# Changing a minibinder against a Roadblock/LC7 domain-containing protein

The target is a Roadblock/LC7 domain-containing protein.

Target sequence: MEDVLEKINQTPGVEASLIVGKDGLLITSLGDAEPDPDFLGAETAELLQAAEAGMQDKFEKGELGMMSLEAENGHIFLKSINEVTYLMVLTNTDVSLGMVRYTINNASKTLKEQL

Starting binder: FRLLEENGEILFVMESRAGDIFRINVKKEEEPNVYTIRASSKGLFLPVTVTADSLLAAFEVGLDQNEEIEEALQ

This is the structural model for those sequences.
């Protein structure tokens, strides 16, 4: 797990990476996460699950691949690893979106095998 | 929701595994529990101002708006 997070954090513009339970419980994190990673993980878990249900049930477009939250001070990227865990990556606003998407997709595949 | 308190505005971008993209902009207004929500997809958008008890509730209004856009495009 930690080797995967270390590789994510090598991507320019990434400030932190976290593995979080969909119940909101932090499993592990690496980097400088603000706000508090425990608090942030709980708040984003509900949003991710609503987005997954929306994509499948409301938009009828199947599985959610990824969700991002773009704010003035930075971005958050969210991707389910499996039915019970998700990956959260915090970035500044200067990040290459293509590089982050590629990095997150690769990391989630590796994490799914480990979890 | 702590993230929204600092910025006041969040753009949610949702991408399906197949590459379909849906956007929801949520702005927390100064009035308590008041949000301006702009859902968009495929160049169409629906803005509304609502009261909601949480960011999640506001986001779910945006999901319903994107559903309406999809139904209109059929």
């Amino acid at each position: 797990m930690e080797d995967v997070l270390e590789k994510i954090n090598q991507t320019p513009g990434v400030e932190a990476s976290l593995i979080v339970g969909k119940d909101g419980l932090l499993i592990t994190s690496l980097g400088d996460a603000e706000p508090d990673p425990d608090f942030l993980g709980a708040e984003t878990a509900e949003l991710l699950q609503a987005a997954e249900a929306g994509m499948q049930d409301k938009f009828e477009k199947g599985e959610l691949g990824m969700m991002s939250l773009e704010a003035e001070n930075g971005h958050i990227f969210l991707k389910s690893i499996n039915e019970v865990t998700y990956l959260m990556v915090l970035t500044n606003t200067d990040v290459s979106l293509g590089m982050v998407r590629y990095t997150i997709n690769n990391a989630s595949k590796t994490l799914k095998e480990q979890l | 929701f702590r993230l929204l308190e600092e910025n006041g505005e969040i753009l949610f971008v949702m991408e399906s595994r197949a590459g379909d993209i849906f956007r929801i902009n949520v702005k927390k207004e100064e009035e308590p529990n008041v949000y301006t929500i702009r859902a968009s997809s495929k160049g169409l958008f629906l803005p509304v101002t609502v009261t909601a008890d949480s960011l999640l509730a506001a986001f779910e209004v945006g999901l319903d708006q994107n559903e309406e856009i999809e139904e209109a495009l059929q």

Every structure and binding verdict here comes from computation rather than experiment.

## R2→L/L63→F

Q: Would you keep the R2→L/L63→F mutant or drop it?

A: Drop it; predicted binding suffers badly. Binder loop residue R2 touches target P35 and F39 and makes a backbone hydrogen bond to E43; leucine only grazes the target. On the binder's helix, F63 trades target A50 and K58 for A51 and G54, while binder M14 loses target A51 and F59. The ring may crowd its neighbor, though either change could be responsible.

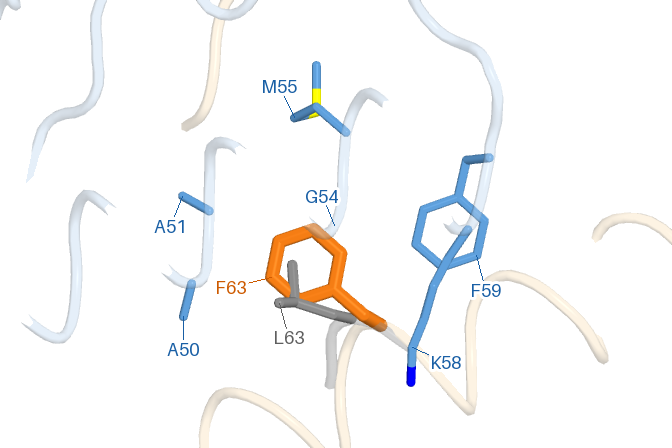
L63→F beside target A50, A51, G54 and F59, with the old side chain gray, the new one orange and target residues blue. Only one of the repeated predictions is pictured each time, with dashes for its possible hydrogen bonds; the text counts only contacts that most of the models share.

## N66→G/E70→V

Q: Does N66→G/E70→V leave binding unchanged?

A: No, predicted binding goes up, and this mutant becomes the incumbent. Both changes lie on the binder's helix. Glycine gives up most of N66's contact with target F59, but valine settles against that ring, whereas E70 only brushed target K61. Binder F12 and M14 also gain target M67 and M55, respectively. Better hydrophobic packing is a plausible cause, with the credit belonging to the pair.

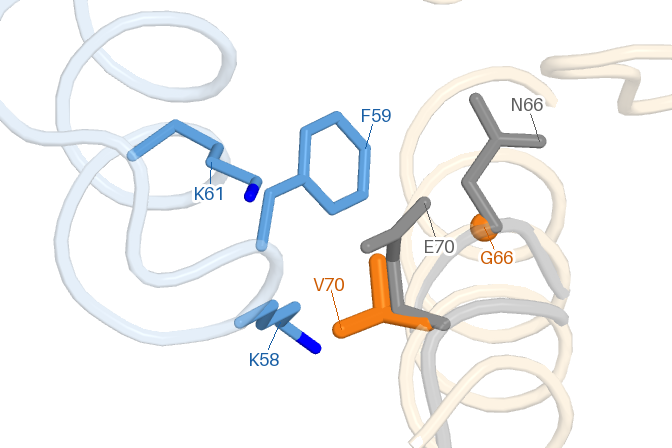
N66→G and E70→V near target K58, F59 and K61.

## L11→I/E15→Y

Q: Does the L11→I/E15→Y mutant gain or lose affinity?

A: Neither; predicted affinity is about the same, so the incumbent stays. These positions on the binder's first strand keep their backbone hydrogen bonds, 11 to target E70 and 15 to G65 and M66. Isoleucine loses side-chain contact with target E70, and tyrosine swaps a salt bridge to target R101 for packing against R101 and M66. Backbone pairing may matter more here than the side chains.

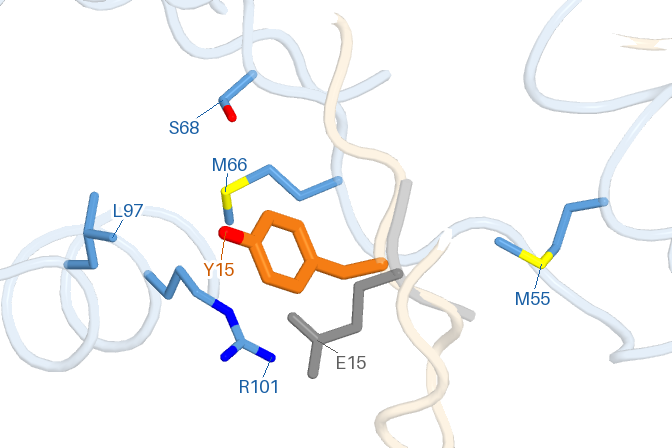
E15→Y near target M66, S68 and R101.

## R17→E/E67→K

Q: Is the R17→E/E67→K mutant one to keep or to drop?

A: Either way; predicted binding hardly shifts, and the incumbent stands. Binder loop residue R17 forms a salt bridge with target E63. Glutamate puts a like charge there but reaches target K79 instead, perhaps compensating, and the backbone hydrogen bond to E63 survives. On the binder's helix, lysine lies against target K58 as E67 does.

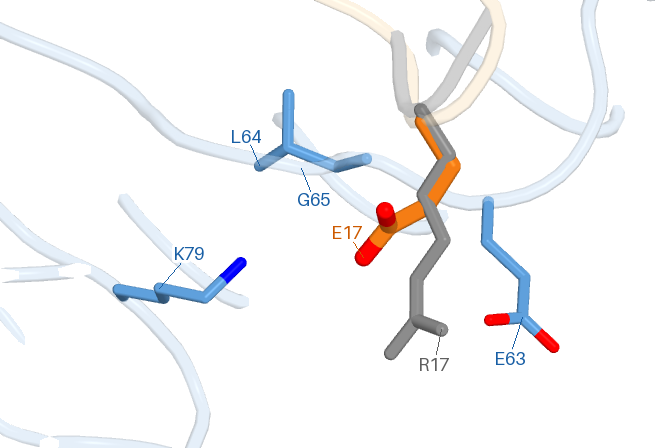
R17→E among target E63, G65 and K79.

## D20→A/E67→L

Q: Is binding unchanged by D20→A/E67→L?

A: No, predicted binding falls sharply, and the mutant is discarded. D20, on the binder's second strand, rests against target K61; alanine loses that contact and only skims target M55. Binder L67 still meets target K58. Both changes remove an acid near a target lysine, but since position 67 accepted lysine earlier, the loss of D20 is the likelier cause.

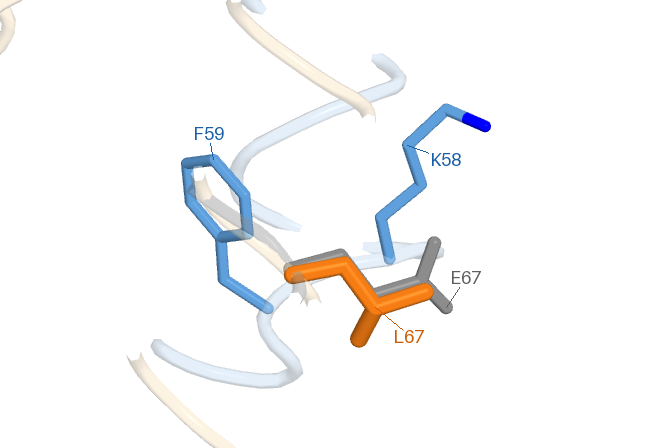
E67→L beside target K58 and F59.

## S41→Y/E71→R

Q: Can you tell whether the S41→Y/E71→R mutant gains or loses affinity?

A: It gains predicted affinity and becomes the incumbent, now carrying four changes. Neither S41, on the binder's third strand, nor E71, on its helix, has a steady target contact. Tyrosine just reaches target K61, and arginine just reaches target E60. Binder K42 also no longer sits close to the like charge of target K61. A better charge arrangement may help, but such faint contacts leave the gain largely unexplained.

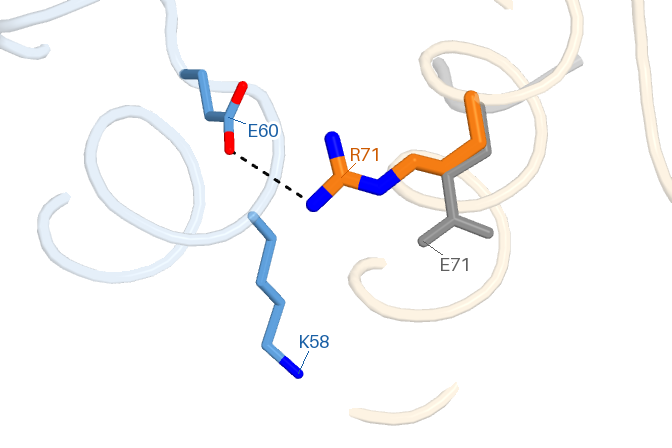
E71→R near target K58 and E60.

## I10→V/A18→K

Q: Should the I10→V/A18→K mutant be kept or dropped?

A: Either would do; predicted binding holds level, so the incumbent remains. Valine, one carbon smaller, preserves the binder strand's hydrophobic contact with target L69. In the binder's loop, A18 has no steady partner, and lysine merely grazes target K61.

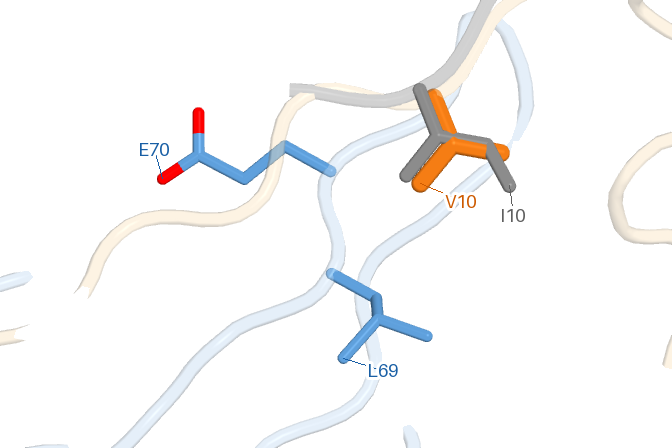
I10→V beside target L69 and E70.

## D20→E/G66→W

Q: Does D20→E/G66→W leave binding where it is?

A: No, predicted binding goes down, and the incumbent stays. Binder E20 adds a salt bridge to the existing contact with target K61, and W66 presses on target F59, which glycine scarcely reaches. Yet binder F12 loses target M67 and binder M14 loses target M55, the very contacts that arrived with N66→G/E70→V. Bulk at 66 may hold the surfaces apart, though the glutamate is not tested alone.

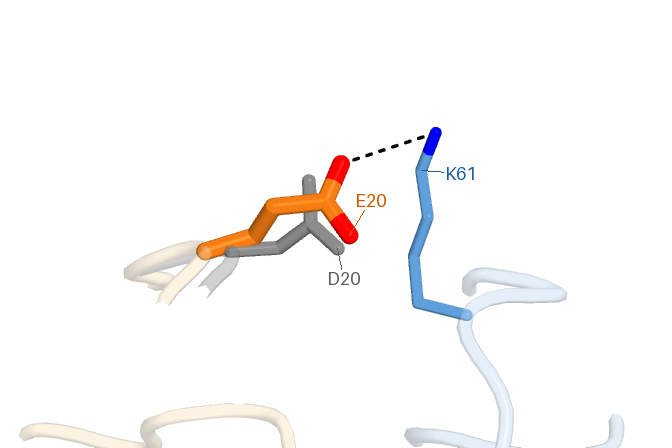
D20→E beside target K61.

## I10→V/R17→E

Q: Does affinity rise or fall in the I10→V/R17→E mutant?

A: Neither; predicted affinity stays about level, and neither change is adopted. Binder V10 again covers target L69, while binder E17 trades the salt bridge with target E63 for one with K79. Each behaves as it did with a different partner, suggesting real tolerance rather than chance cancellation.

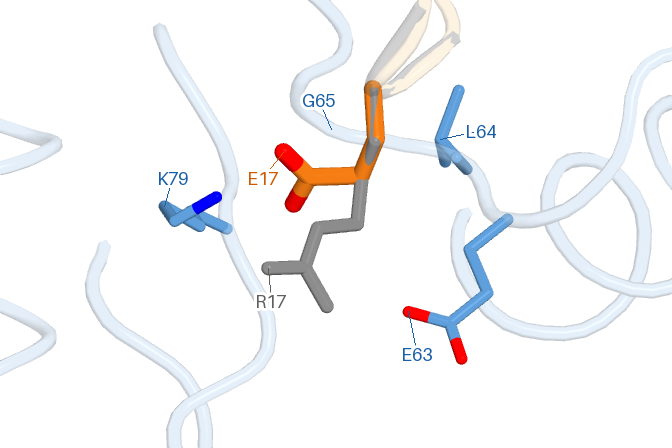
R17→E with target E63, L64, G65 and K79.

## E6→D/A18→K

Q: Would you keep or drop the E6→D/A18→K mutant?

A: Either way; predicted binding barely moves, and the incumbent stands. Neither binder loop position holds a steady target contact before or after, so shortening one side chain and charging the other probably gives the target little to sense.

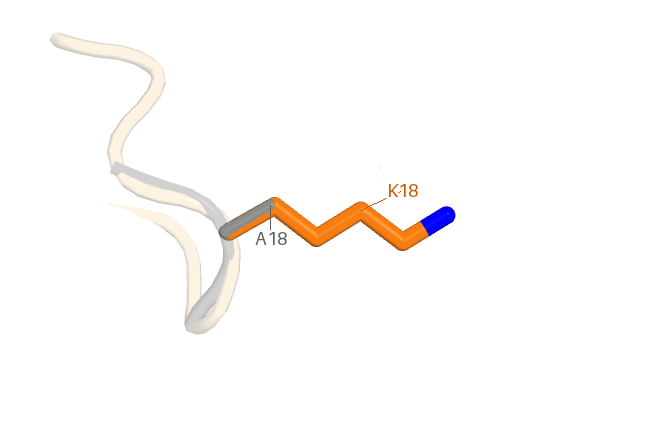
A18→K, with no target residue close enough to be drawn.

## Y41→K/L63→W

Q: Does Y41→K/L63→W leave binding unchanged?

A: No, predicted binding drops steeply, and the mutant is set aside. Binder position 41 exchanges a light touch on target K61 for one on F59. Binder L63 sits against target A50 and F59; tryptophan leaves A50 and spreads over A51, G54, M55, K58 and F59. Meanwhile binder M14 loses target A51 and M55, and binder F12 loses target M67. The echo of L63→F suggests that large rings here displace neighboring packing, although neither ring is tested alone.

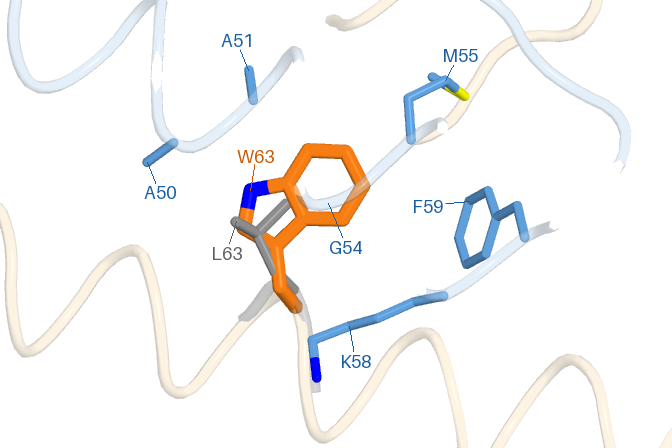
L63→W against target A51, G54, M55, K58 and F59.

## R17→E/A18→K

Q: Does the R17→E/A18→K mutant gain affinity or lose it?

A: Neither; predicted affinity is essentially unchanged, so the incumbent remains. Binder E17 again switches its salt bridge from target E63 to K79, and K18 brushes target K61 where alanine has no steady contact. With both charges on offer nearby, the target seems to accommodate either in this binder loop.

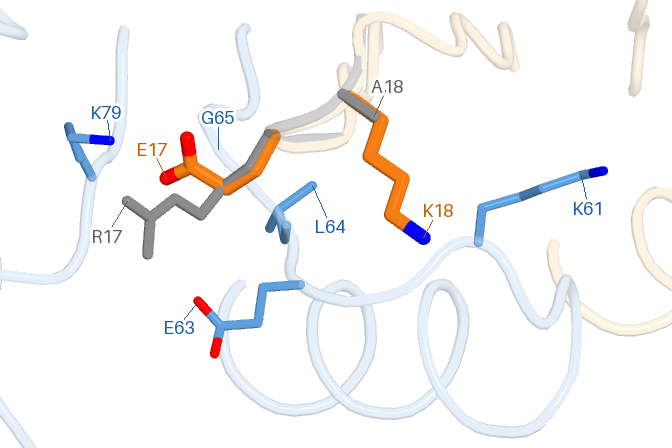
R17→E and A18→K near target K61, E63 and K79.

## V13→I/R17→E

Q: Keep the V13→I/R17→E mutant, or drop it?

A: It makes little difference to predicted binding, and the incumbent stays. On the binder's first strand, isoleucine retains valine's backbone hydrogen bond with target S68 and adds contact with target E70. Binder E17 makes its usual switch to target K79. One extra carbon against a charged side chain probably buys little.

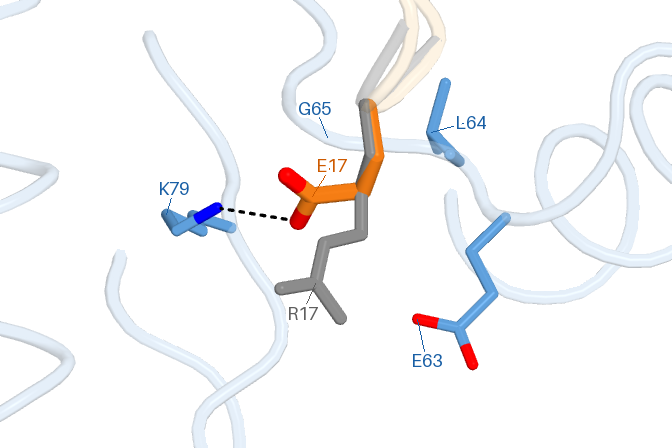
R17→E near target E63, G65 and K79.

## M14→A/L63→V

Q: Is binding unchanged by M14→A/L63→V?

A: Yes, predicted binding is about the same, and the incumbent is retained. Binder M14 nestles among target A51, M55, F59, L64 and M67, whereas alanine makes only glancing contacts. Binder V63 keeps target F59 but loses A50. The contacts do not explain why so much lost packing costs so little; this region may forgive a gap more readily than crowding.

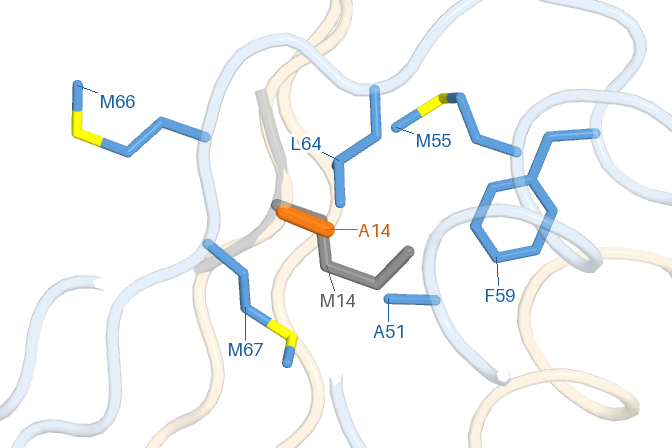
M14→A facing target A51, M55, F59, L64 and M67.

## F1→I/I10→Y

Q: Can you tell whether the F1→I/I10→Y mutant gains or loses affinity?

A: Neither; predicted affinity holds steady, and the incumbent stands. At the binder's tip, F1 lies against target F39 and I76, while isoleucine finds no steady partner. Binder Y10 keeps target L69 and extends to A71, which binder N7 also picks up. The gains may offset the loss, or both may be minor.

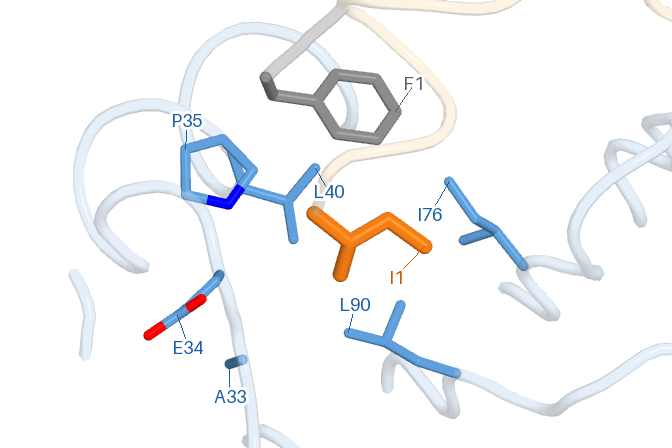
F1→I near target P35, L40 and I76, with the old binder laid onto the new pose.

## V13→L/E60→M

Q: Would you keep the V13→L/E60→M mutant or drop it?

A: Either way; predicted binding doesn't noticeably shift, so the incumbent remains. Binder L13 preserves the backbone hydrogen bond to target S68. On the binder's helix, methionine only skims target A50, just as E60 does, so its greater hydrophobicity probably goes unused.

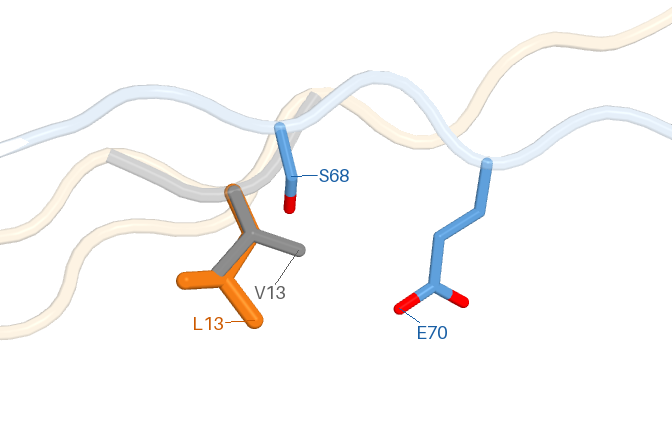
V13→L beside target S68 and E70.

## S16→W/R17→V

Q: Does S16→W/R17→V leave binding unchanged?

A: No, predicted binding goes far down, and the mutant is dropped. S16, on the binder's first strand, touches target M55; tryptophan also pushes against F59, K61 and G62. Binder V17 keeps the backbone hydrogen bond to target E63 but has no salt bridge. Binder F12, M14 and D20 lose target M67, F59 and K61, respectively. Crowding by tryptophan is a likely cause, but valine may contribute, since the tolerated E17 always had a replacement salt bridge.

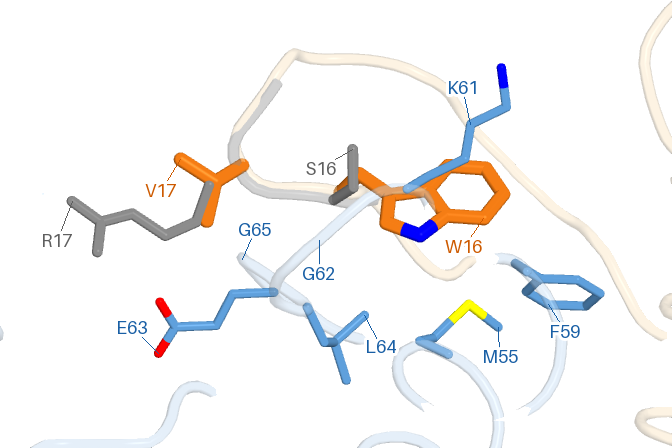
S16→W and R17→V near target M55, F59, K61, G62 and E63.

## The resulting design

The best design carries S41→Y/N66→G/E70→V/E71→R. It is predicted to bind better than the starting binder, and its interface is modelled with confidence.

Final binder: FRLLEENGEILFVMESRAGDIFRINVKKEEEPNVYTIRASYKGLFLPVTVTADSLLAAFEVGLDQGEEIVRALQ

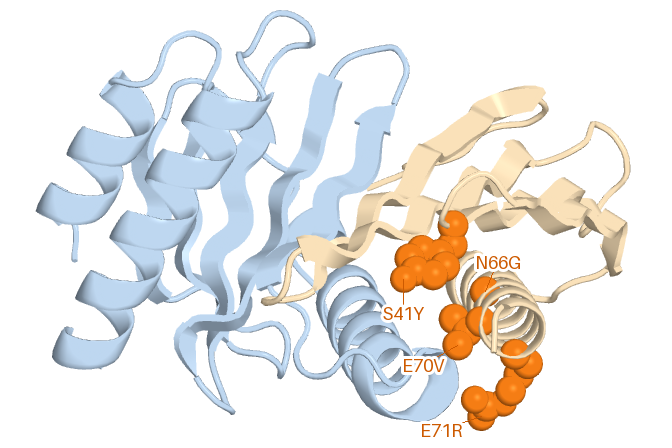
The final complex, with the target pale blue, the binder pale orange and the side chains that differ from the start as orange spheres.

## What this target wants

The predictions favor a binder strand whose backbone, at positions 11, 13 and 15, pairs with target E70, S68, M66 and G65, with position 17 continuing to target E63. Side chains at these positions tolerate some variety, including either charge at 17.

Beside that strand, the favored design covers target L47, A50, A51, M55, F59, M67 and L69 with hydrophobic side chains: binder I10, F12, M14, F22, L56, F59, L63 and V70. Of these, F12, F22, L56 and F59 are never varied, so their importance is inferred from contacts alone. At the rim, the predictions favor keeping binder D20 by target K61, along with the Y41/R71 pair, while binder D64 supplies a salt bridge to target K58.

The models favor a small residue at binder 16, glycine at 66 together with valine at 70, and a modest aliphatic side chain at 63. Avoid large rings at 16, 63 and 66: every mutant carrying one adds contacts locally, loses some at binder M14, and is predicted to bind worse.